# Substitutions in a minibinder against dUTPase

This site on deoxyuridine 5'-triphosphate nucleotidohydrolase (dUTPase) poses a mixed chemical problem: hydrophobic and aromatic side chains lie among charged ones and exposed loop backbone. A binder has to cover the nonpolar surface while leaving the polar groups with partners. Here a 92-residue helical minibinder meets the site with its fourth and fifth helices.

None of these binders has been made or assayed, so every structure and outcome is a prediction.

Target sequence: MSEENLELKVEKLSADAILPTRGTEQSVGLDLYSNVEATIKPHDRTAIETGIAVAIPRGYYGRVASRSGLSLKFGLEVGAGVIDPDYRGPLVVILYNHSNIEYKVTKGSRIAQLICEKCALPAIVEVAAGSFKSEKDLQTERGTKGFGSTGV

Starting binder: GKEEYREKIKRLAKELGIEDEKAEELADGAVRVLSEEDLEEFIRIVKENTDAEELQAALQEMVKRLRDKLSDDDEDELEVIVQYVKVARKKQ

Computed backbone of the complex, before any changes:
Amino acid sequence: MSEENLELKVEKLSADAILPTRGTEQSVGLDLYSNVEATIKPHDRTAIETGIAVAIPRGYYGRVASRSGLSLKFGLEVGAGVIDPDYRGPLVVILYNHSNIEYKVTKGSRIAQLICEKCALPAIVEVAAGSFKSEKDLQTERGTKGFGSTGV
Amino acid sequence: GKEEYREKIKRLAKELGIEDEKAEELADGAVRVLSEEDLEEFIRIVKENTDAEELQAALQEMVKRLRDKLSDDDEDELEVIVQYVKVARKKQ
Repeated sequence: MSEENLELKVEKLSADAILPTRGTEQSVGLDLYSNVEATIKPHDRTAIETGIAVAIPRGYYGRVASRSGLSLKFGLEVGAGVIDPDYRGPLVVILYNHSNIEYKVTKGSRIAQLICEKCALPAIVEVAAGSFKSEKDLQTERGTKGFGSTGV
Repeated sequence: GKEEYREKIKRLAKELGIEDEKAEELADGAVRVLSEEDLEEFIRIVKENTDAEELQAALQEMVKRLRDKLSDDDEDELEVIVQYVKVARKKQ
């Protein structure tokens, strides 16, 4: 299949699960829906089942991301969220609640989004200590310097 | 116009015990997101449902009905409003 015919194959693990949806034709994120009721206590987190499993296309990984409105206006944040392309188990959303009030997740509500992101799987090659300072083809103008003098 | 609904929602939020600054923010959000018809329905649902769980259920049905008409950001804002109102009702 050419790179232009990407599909996200989705299996419902529960008959009433909701398939991911795209808000507009050009939205990069696919809406993810809760298949359960749950309460996220203030300053805590909860795992929310979506009731689906997905097959992320080869050459990509799935990133579970926060919804901007819930993040900005309420303080919800998605934790972790890397979905490998060979993972076929239940898709679960980890939601942190940074606010001072509880958040009630209802069945069928939109709780996150799924983005299929291009990625490489490079082989890991160890180099000898000091190589990034001493070997010409590994040196760069930035070198081993981090953010400012403190490396932050 | 929508300004009269803004004041009604702000007043309703304060009656629920929501702080003035948040009540203003919630009223502004509701007026921005909802049509006049939907604002009237929102107010009716809040007044008619004195149990917090029933209130959230009724407002969630409204959110689901409006999903296809609202942008993603507007739906999220409405969801946030629902959460604050439900929690406030629960504390009463």

Each candidate is built from the parent sequence, the best design up to that point, and compared with it. Substitutions are always in the binder.

## T50->K and K91->N

Neither binder T50, in a loop, nor K91, in helix 5, has a steady target contact. The candidate ranks about level with the parent sequence, which stays. The new residues also make no lasting contact, probably explaining the indifference.

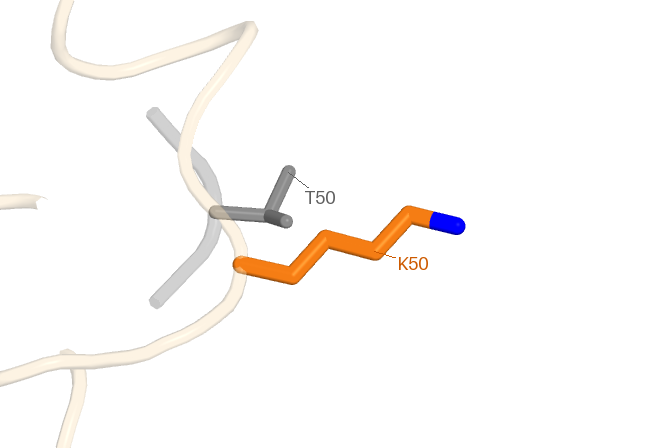
T50->K, with no target residue near enough to draw; close-ups show the old side chain in gray, the new in orange and target residues in blue. Each close-up shows one of several predicted models, with close polar atoms joined by dashes; a bond that most other predictions lack is treated as absent in the text.

## V82->A

Binder V82 lies in helix 5 without engaging the target. Predicted binding is essentially unchanged, and the substitution is not kept. Alanine also stays clear of the target, so the lost methyl groups appear to matter little.

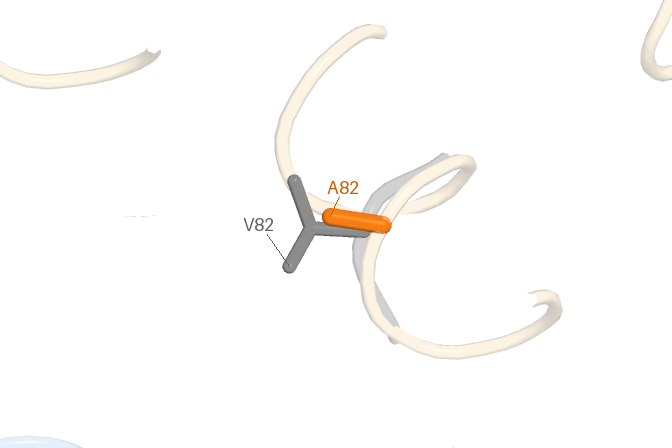
V82->A, with no target residue close enough to show.

## Q83->Y

Binder Q83, in helix 5, rests against target F74, Y103 and K104 and hydrogen-bonds to the K104 backbone. The candidate ranks far worse and is dropped. No reliable bound arrangement emerges. A bulky ring plausibly cannot fit where the slender amide finds its backbone partner.

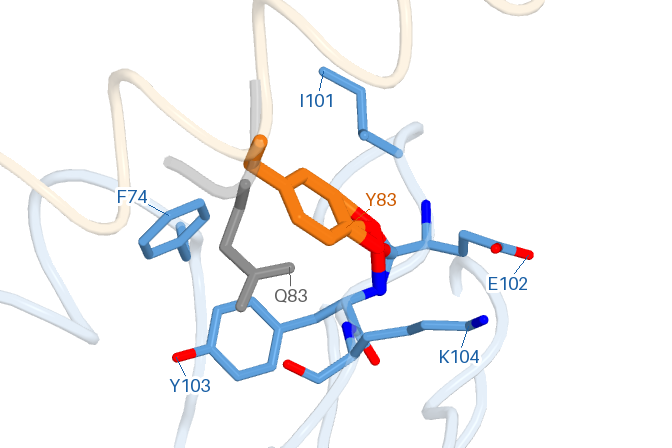
Q83->Y beside target F74, Y103 and K104.

## R67->K and Q83->M

Binder R67, in helix 4, hydrogen-bonds to the target G108 backbone, close to the like charge of target R110. Q83 has its backbone bond to target K104. This pair is a far poorer predicted binder and is discarded. Its placement is uncertain. Methionine cannot donate glutamine's hydrogen bond, a possible cause, though lysine may share the blame.

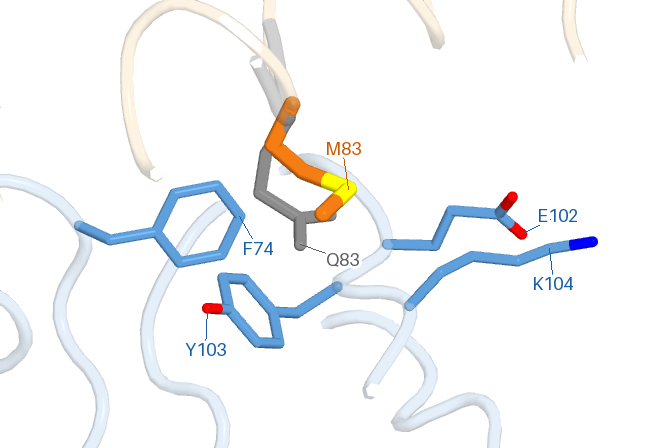
Q83->M with target F74, Y103 and K104.

## E79->L

Binder E79, in helix 5, lies against target L70 and Y103. The candidate performs about the same in silico, so glutamate stays. Leucine only grazes Y103, and some neighboring contacts lapse, including the hydrogen bond from binder D73 to target S68. Extra hydrophobicity seems to offer little without a close fit.

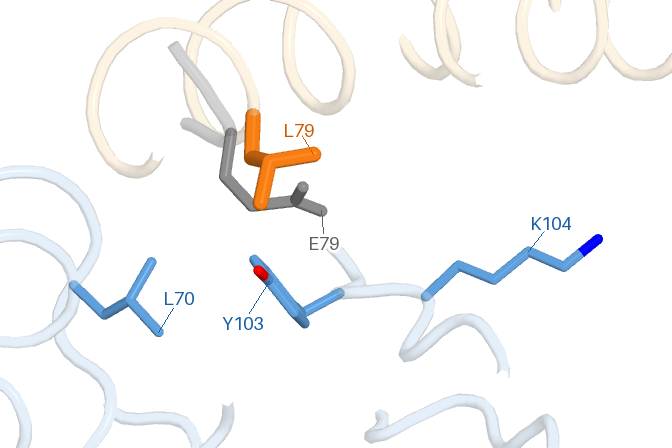
E79->L near target L70, Y103 and K104.

## R67->H

Binder R67, the partner of the target G108 backbone, now changes alone. The ranking hardly moves, and the parent sequence stands. Histidine holds no steady target contact. Losing the hydrogen bond may be offset by easing the repulsion from target R110.

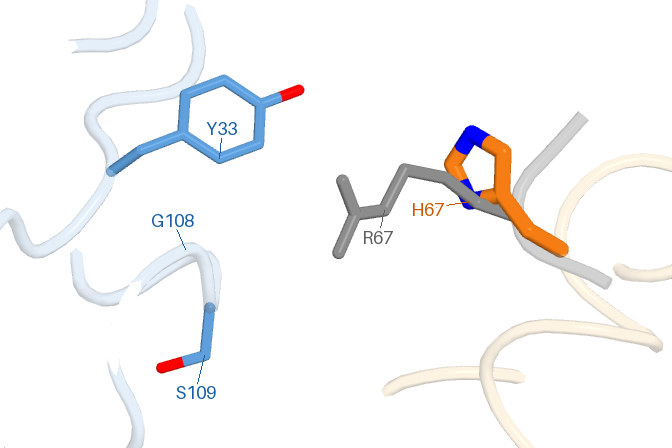
R67->H with target Y33, G108 and S109.

## E77->L and Y84->W

In helix 5, binder E77 forms a salt bridge with target K73, while Y84 covers target F74 and I101. The candidate is predicted to bind far worse and is set aside. The modelled complex is too uncertain to interpret. The lost charge pair, the larger ring or both could be responsible.

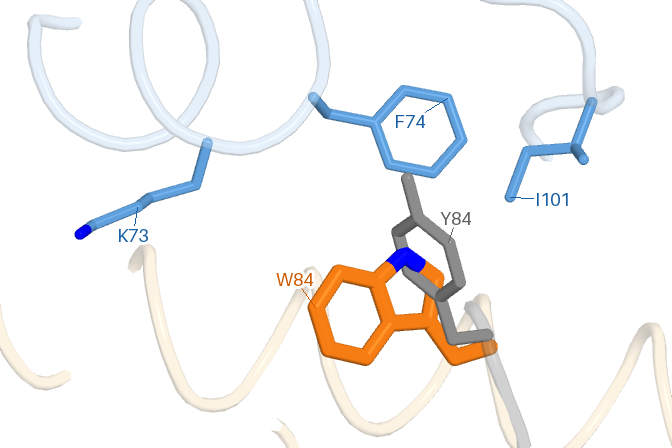
Y84->W beside target K73, F74 and I101.

## D72->E and E75->L

Binder D72 and E75, in helix 5, both form salt bridges with target R110. E75 also leans against that arginine, and D72 sits near the like-charged target D31. The pair underperforms badly in silico and is not retained. It has no dependable docking position. Removing an acid beside R110 may hurt, but the substitutions cannot be separated.

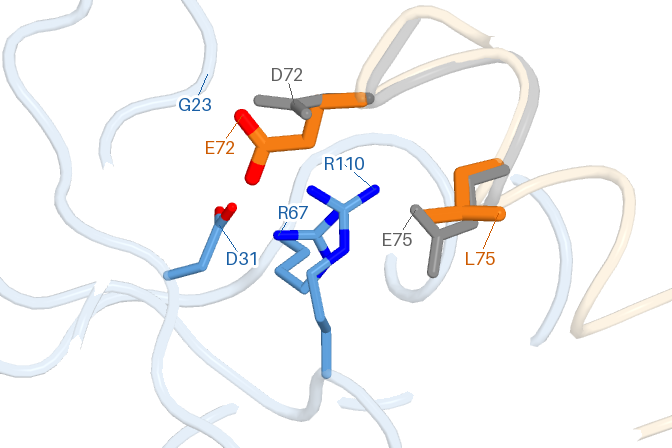
D72->E and E75->L, laid onto the earlier design's pose, with target D31, R67 and R110.

## R67->N

Asparagine replaces the binder arginine that reaches the target G108 backbone. Predicted binding is comparable, and arginine remains. The short amide merely brushes target R110. As with histidine, the lost bond and the relieved repulsion may roughly cancel in this parent sequence.

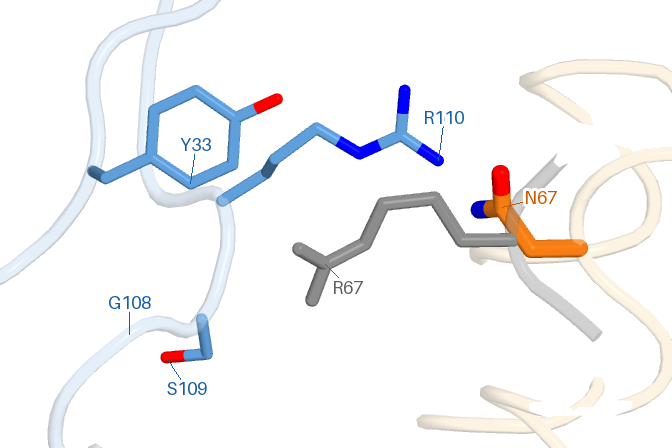
R67->N near target Y33, G108 and R110.

## K64->F

Binder K64, in helix 4, makes only glancing contact with target K107. The candidate ranks far better and becomes the parent sequence.

Phenylalanine settles against target G108 and S109. Glycine leaves the loop backbone exposed, which likely suits a flat ring better than a flexible cation beside another lysine. The charge pairs also rearrange: binder D68 takes over from D72 in bridging to target R110, and binder E75 gains a salt bridge with target R67.

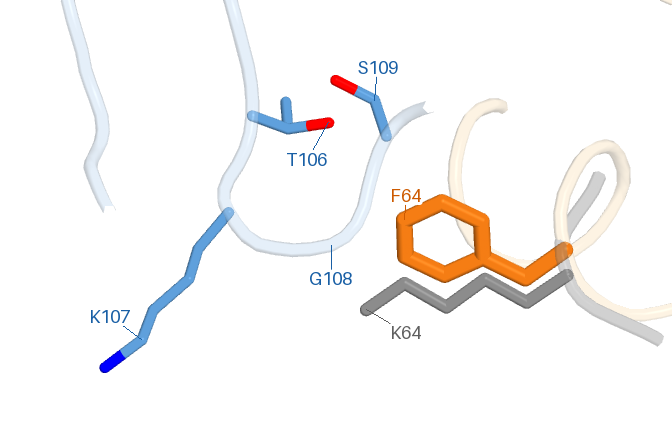
K64->F at the target loop of T106, K107, G108 and S109.

## Q56->H

Binder Q56, in helix 4, rests on target K104. The candidate is a better predicted binder, and the substitution is carried forward alongside F64. Histidine keeps the K104 contact, while binder F64 now also reaches target T106. The imidazole may help seat the helix against that loop, although its own contacts do not explain the gain.

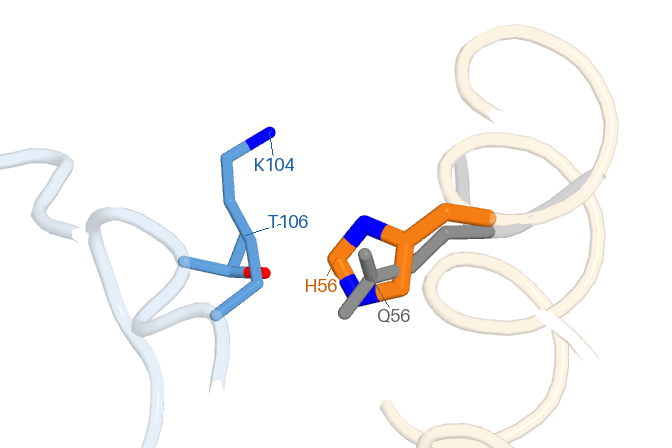
Q56->H with target K104 and T106.

## R67->K and E79->F

In this parent sequence, binder R67 lies against target Y33 and R110 as well as bonding to G108. Binder E79 contacts target L70 and Y103. The candidate ranks far worse and is abandoned.

Lysine has no steady contact, and the new phenylalanine lies on target T106 and S109 instead. Binder F64 loses S109, and binder D68 loses its bridge to target R110. The new ring may compete with F64 for the loop, but neither substitution is isolated.

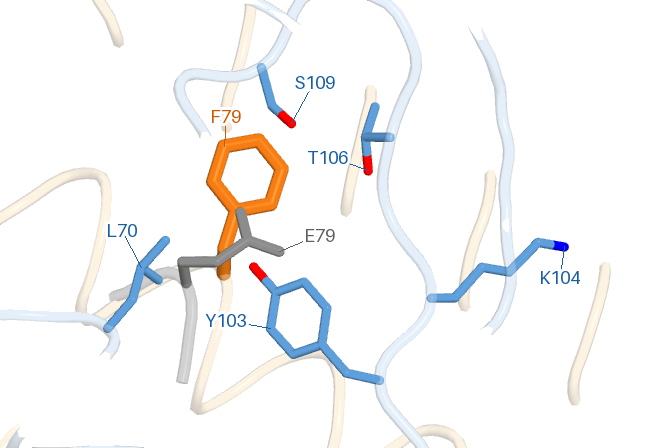
E79->F among target L70, Y103, T106 and S109.

## Q83->N

Binder Q83 still touches target F74 and Y103 and bonds to the K104 backbone; asparagine is one methylene shorter. The candidate is predicted to bind far worse, so glutamine stays.

Asparagine preserves those contacts, which therefore cannot explain the drop. Elsewhere, the salt bridges from binder D68 to target R110 and from binder E75 to target R67 disappear, as does binder D76's bond to the target G69 backbone, though other polar contacts form. A shorter reach may pull the helix out of position. With the tyrosine result, this suggests a tight size requirement.

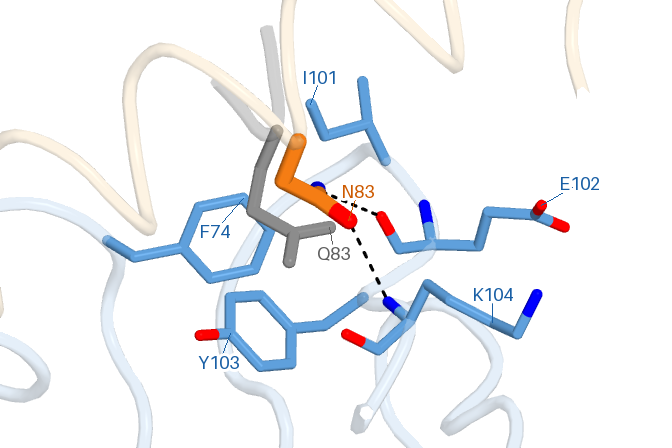
Q83->N beside target F74, Y103 and K104.

## F64->K and Y84->E

Binder F64 covers target T106, G108 and S109, and binder Y84 covers target F74 and I101. The candidate underperforms by a wide margin in silico and is dropped. Neither replacement holds a steady contact. Reversing K64->F probably accounts for some of the loss, and glutamate is an unlikely match for the nonpolar patch.

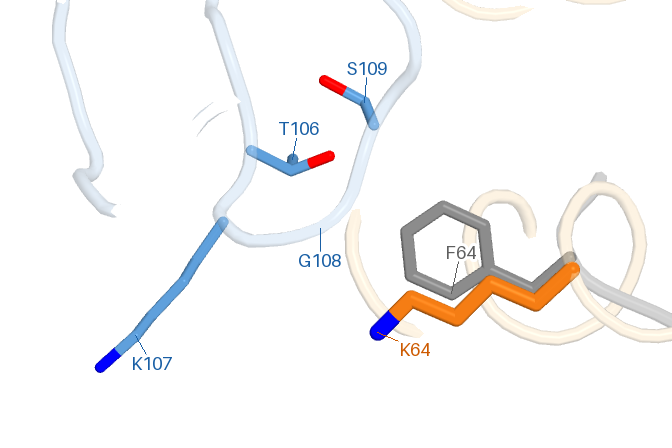
F64->K with target T106, K107, G108 and S109.

## D72->S and K86->Y

Binder D72 now sits near target D31 without its former salt bridge. Binder K86, in helix 5, pairs with target E102. The candidate outperforms the parent sequence in silico, and both substitutions are adopted.

Serine lightly touches target R67, and tyrosine trades the salt bridge for contact with target K104. Relief of acid–acid repulsion, a ring against the lysine's hydrocarbon stem, or both could explain the improvement.

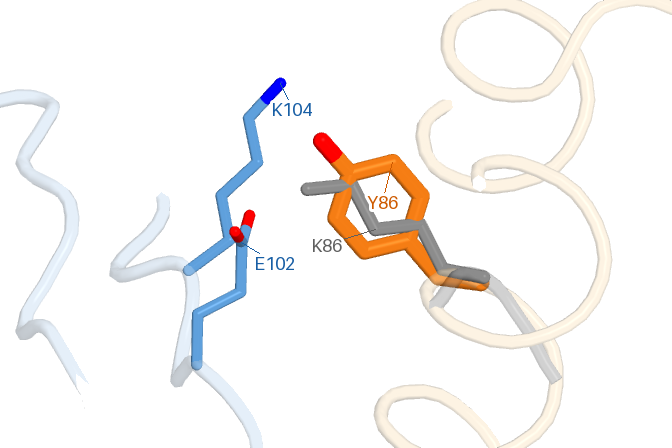
K86->Y with target E102 and K104.

## E25->Q and R67->I

Binder E25, in helix 2, just reaches target K73. Binder R67 retains its contacts with target Y33, G108 and R110. The candidate ranks worse and is not kept. Glutamine has no steady contact, and isoleucine touches only R110. Losing Y33 and the backbone bond is a plausible cost, though E25->Q may contribute.

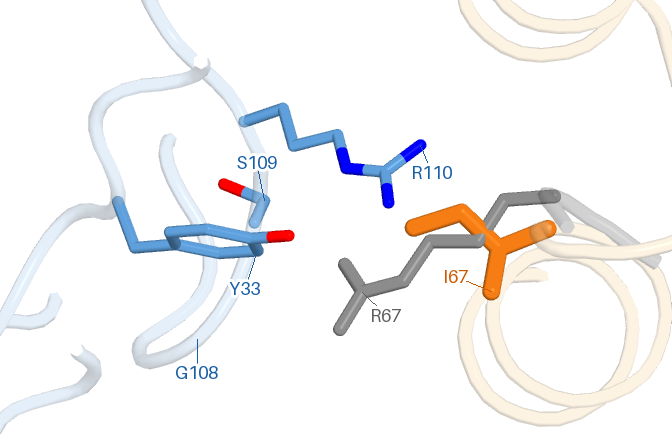
R67->I near target Y33, G108 and R110.

## R67->L

Leucine replaces binder R67, which spans target Y33, G108 and R110, with no accompanying change. The result is a poorer predicted binder, and arginine is retained.

Leucine touches only R110, and a new hydrogen bond from binder S72 to target R67 does not compensate. Histidine and asparagine are tolerated in the starting design, so arginine may matter more once it also rests on Y33, or the position may simply favor polar residues.

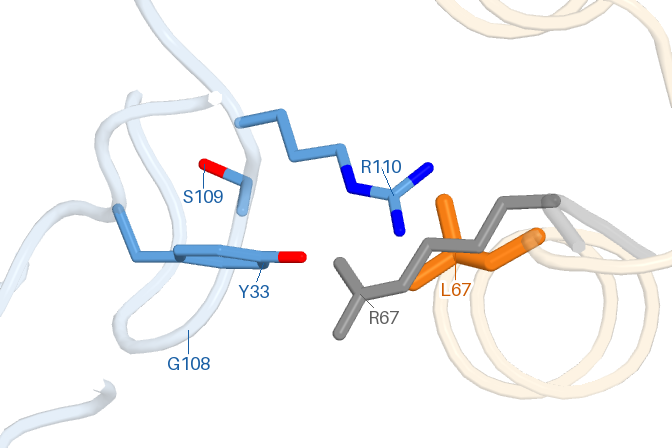
R67->L with target Y33, G108 and R110.

## What this target asks of a binder

The best design carries Q56->H, K64->F, D72->S and K86->Y. It ranks far better than the start, and its interface is predicted with confidence.

Final binder: GKEEYREKIKRLAKELGIEDEKAEELADGAVRVLSEEDLEEFIRIVKENTDAEELHAALQEMVFRLRDKLSSDDEDELEVIVQYVYVARKKQ

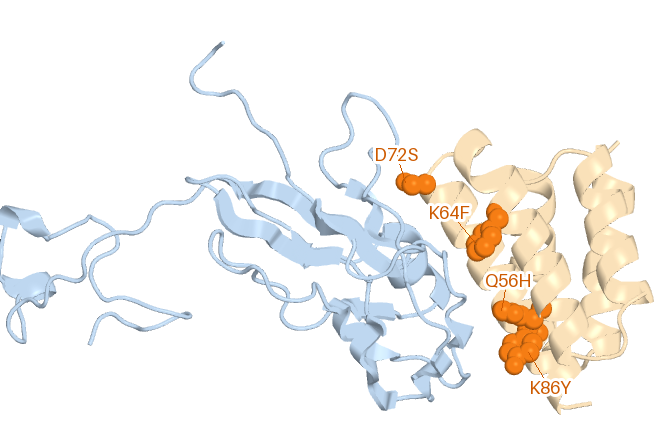
The final complex, with the target pale blue, the binder pale orange and side chains that differ from the start as orange spheres.

The predictions most clearly favor an aromatic ring at binder position 64, over the target's T106–S109 loop, and glutamine at 83, reaching the target K104 backbone. They also favor histidine at 56 and, as a pair, small neutral serine at 72 with tyrosine at 86. Arginine remains the preferred choice at binder 67.

Around these, binder V80, Y84 and V87 cover the nonpolar patch of target F74 and I101. Binder acids face the target's bases: D68 and E75 meet R110, E75 and D76 meet R67, E77 meets K73, and E53 meets K104. Binder D76 also bonds to the target G69 and L70 backbone, and binder K90 pairs with target E102. These roles rest on modelled contacts rather than isolated substitutions.

The predictions argue against shortening or enlarging binder Q83, placing aliphatic residues at 67, and combinations that remove the acids at 75 or 77 or the ring at 84. Changes away from the interface, at binder positions 50, 82 and 91, offer no predicted benefit.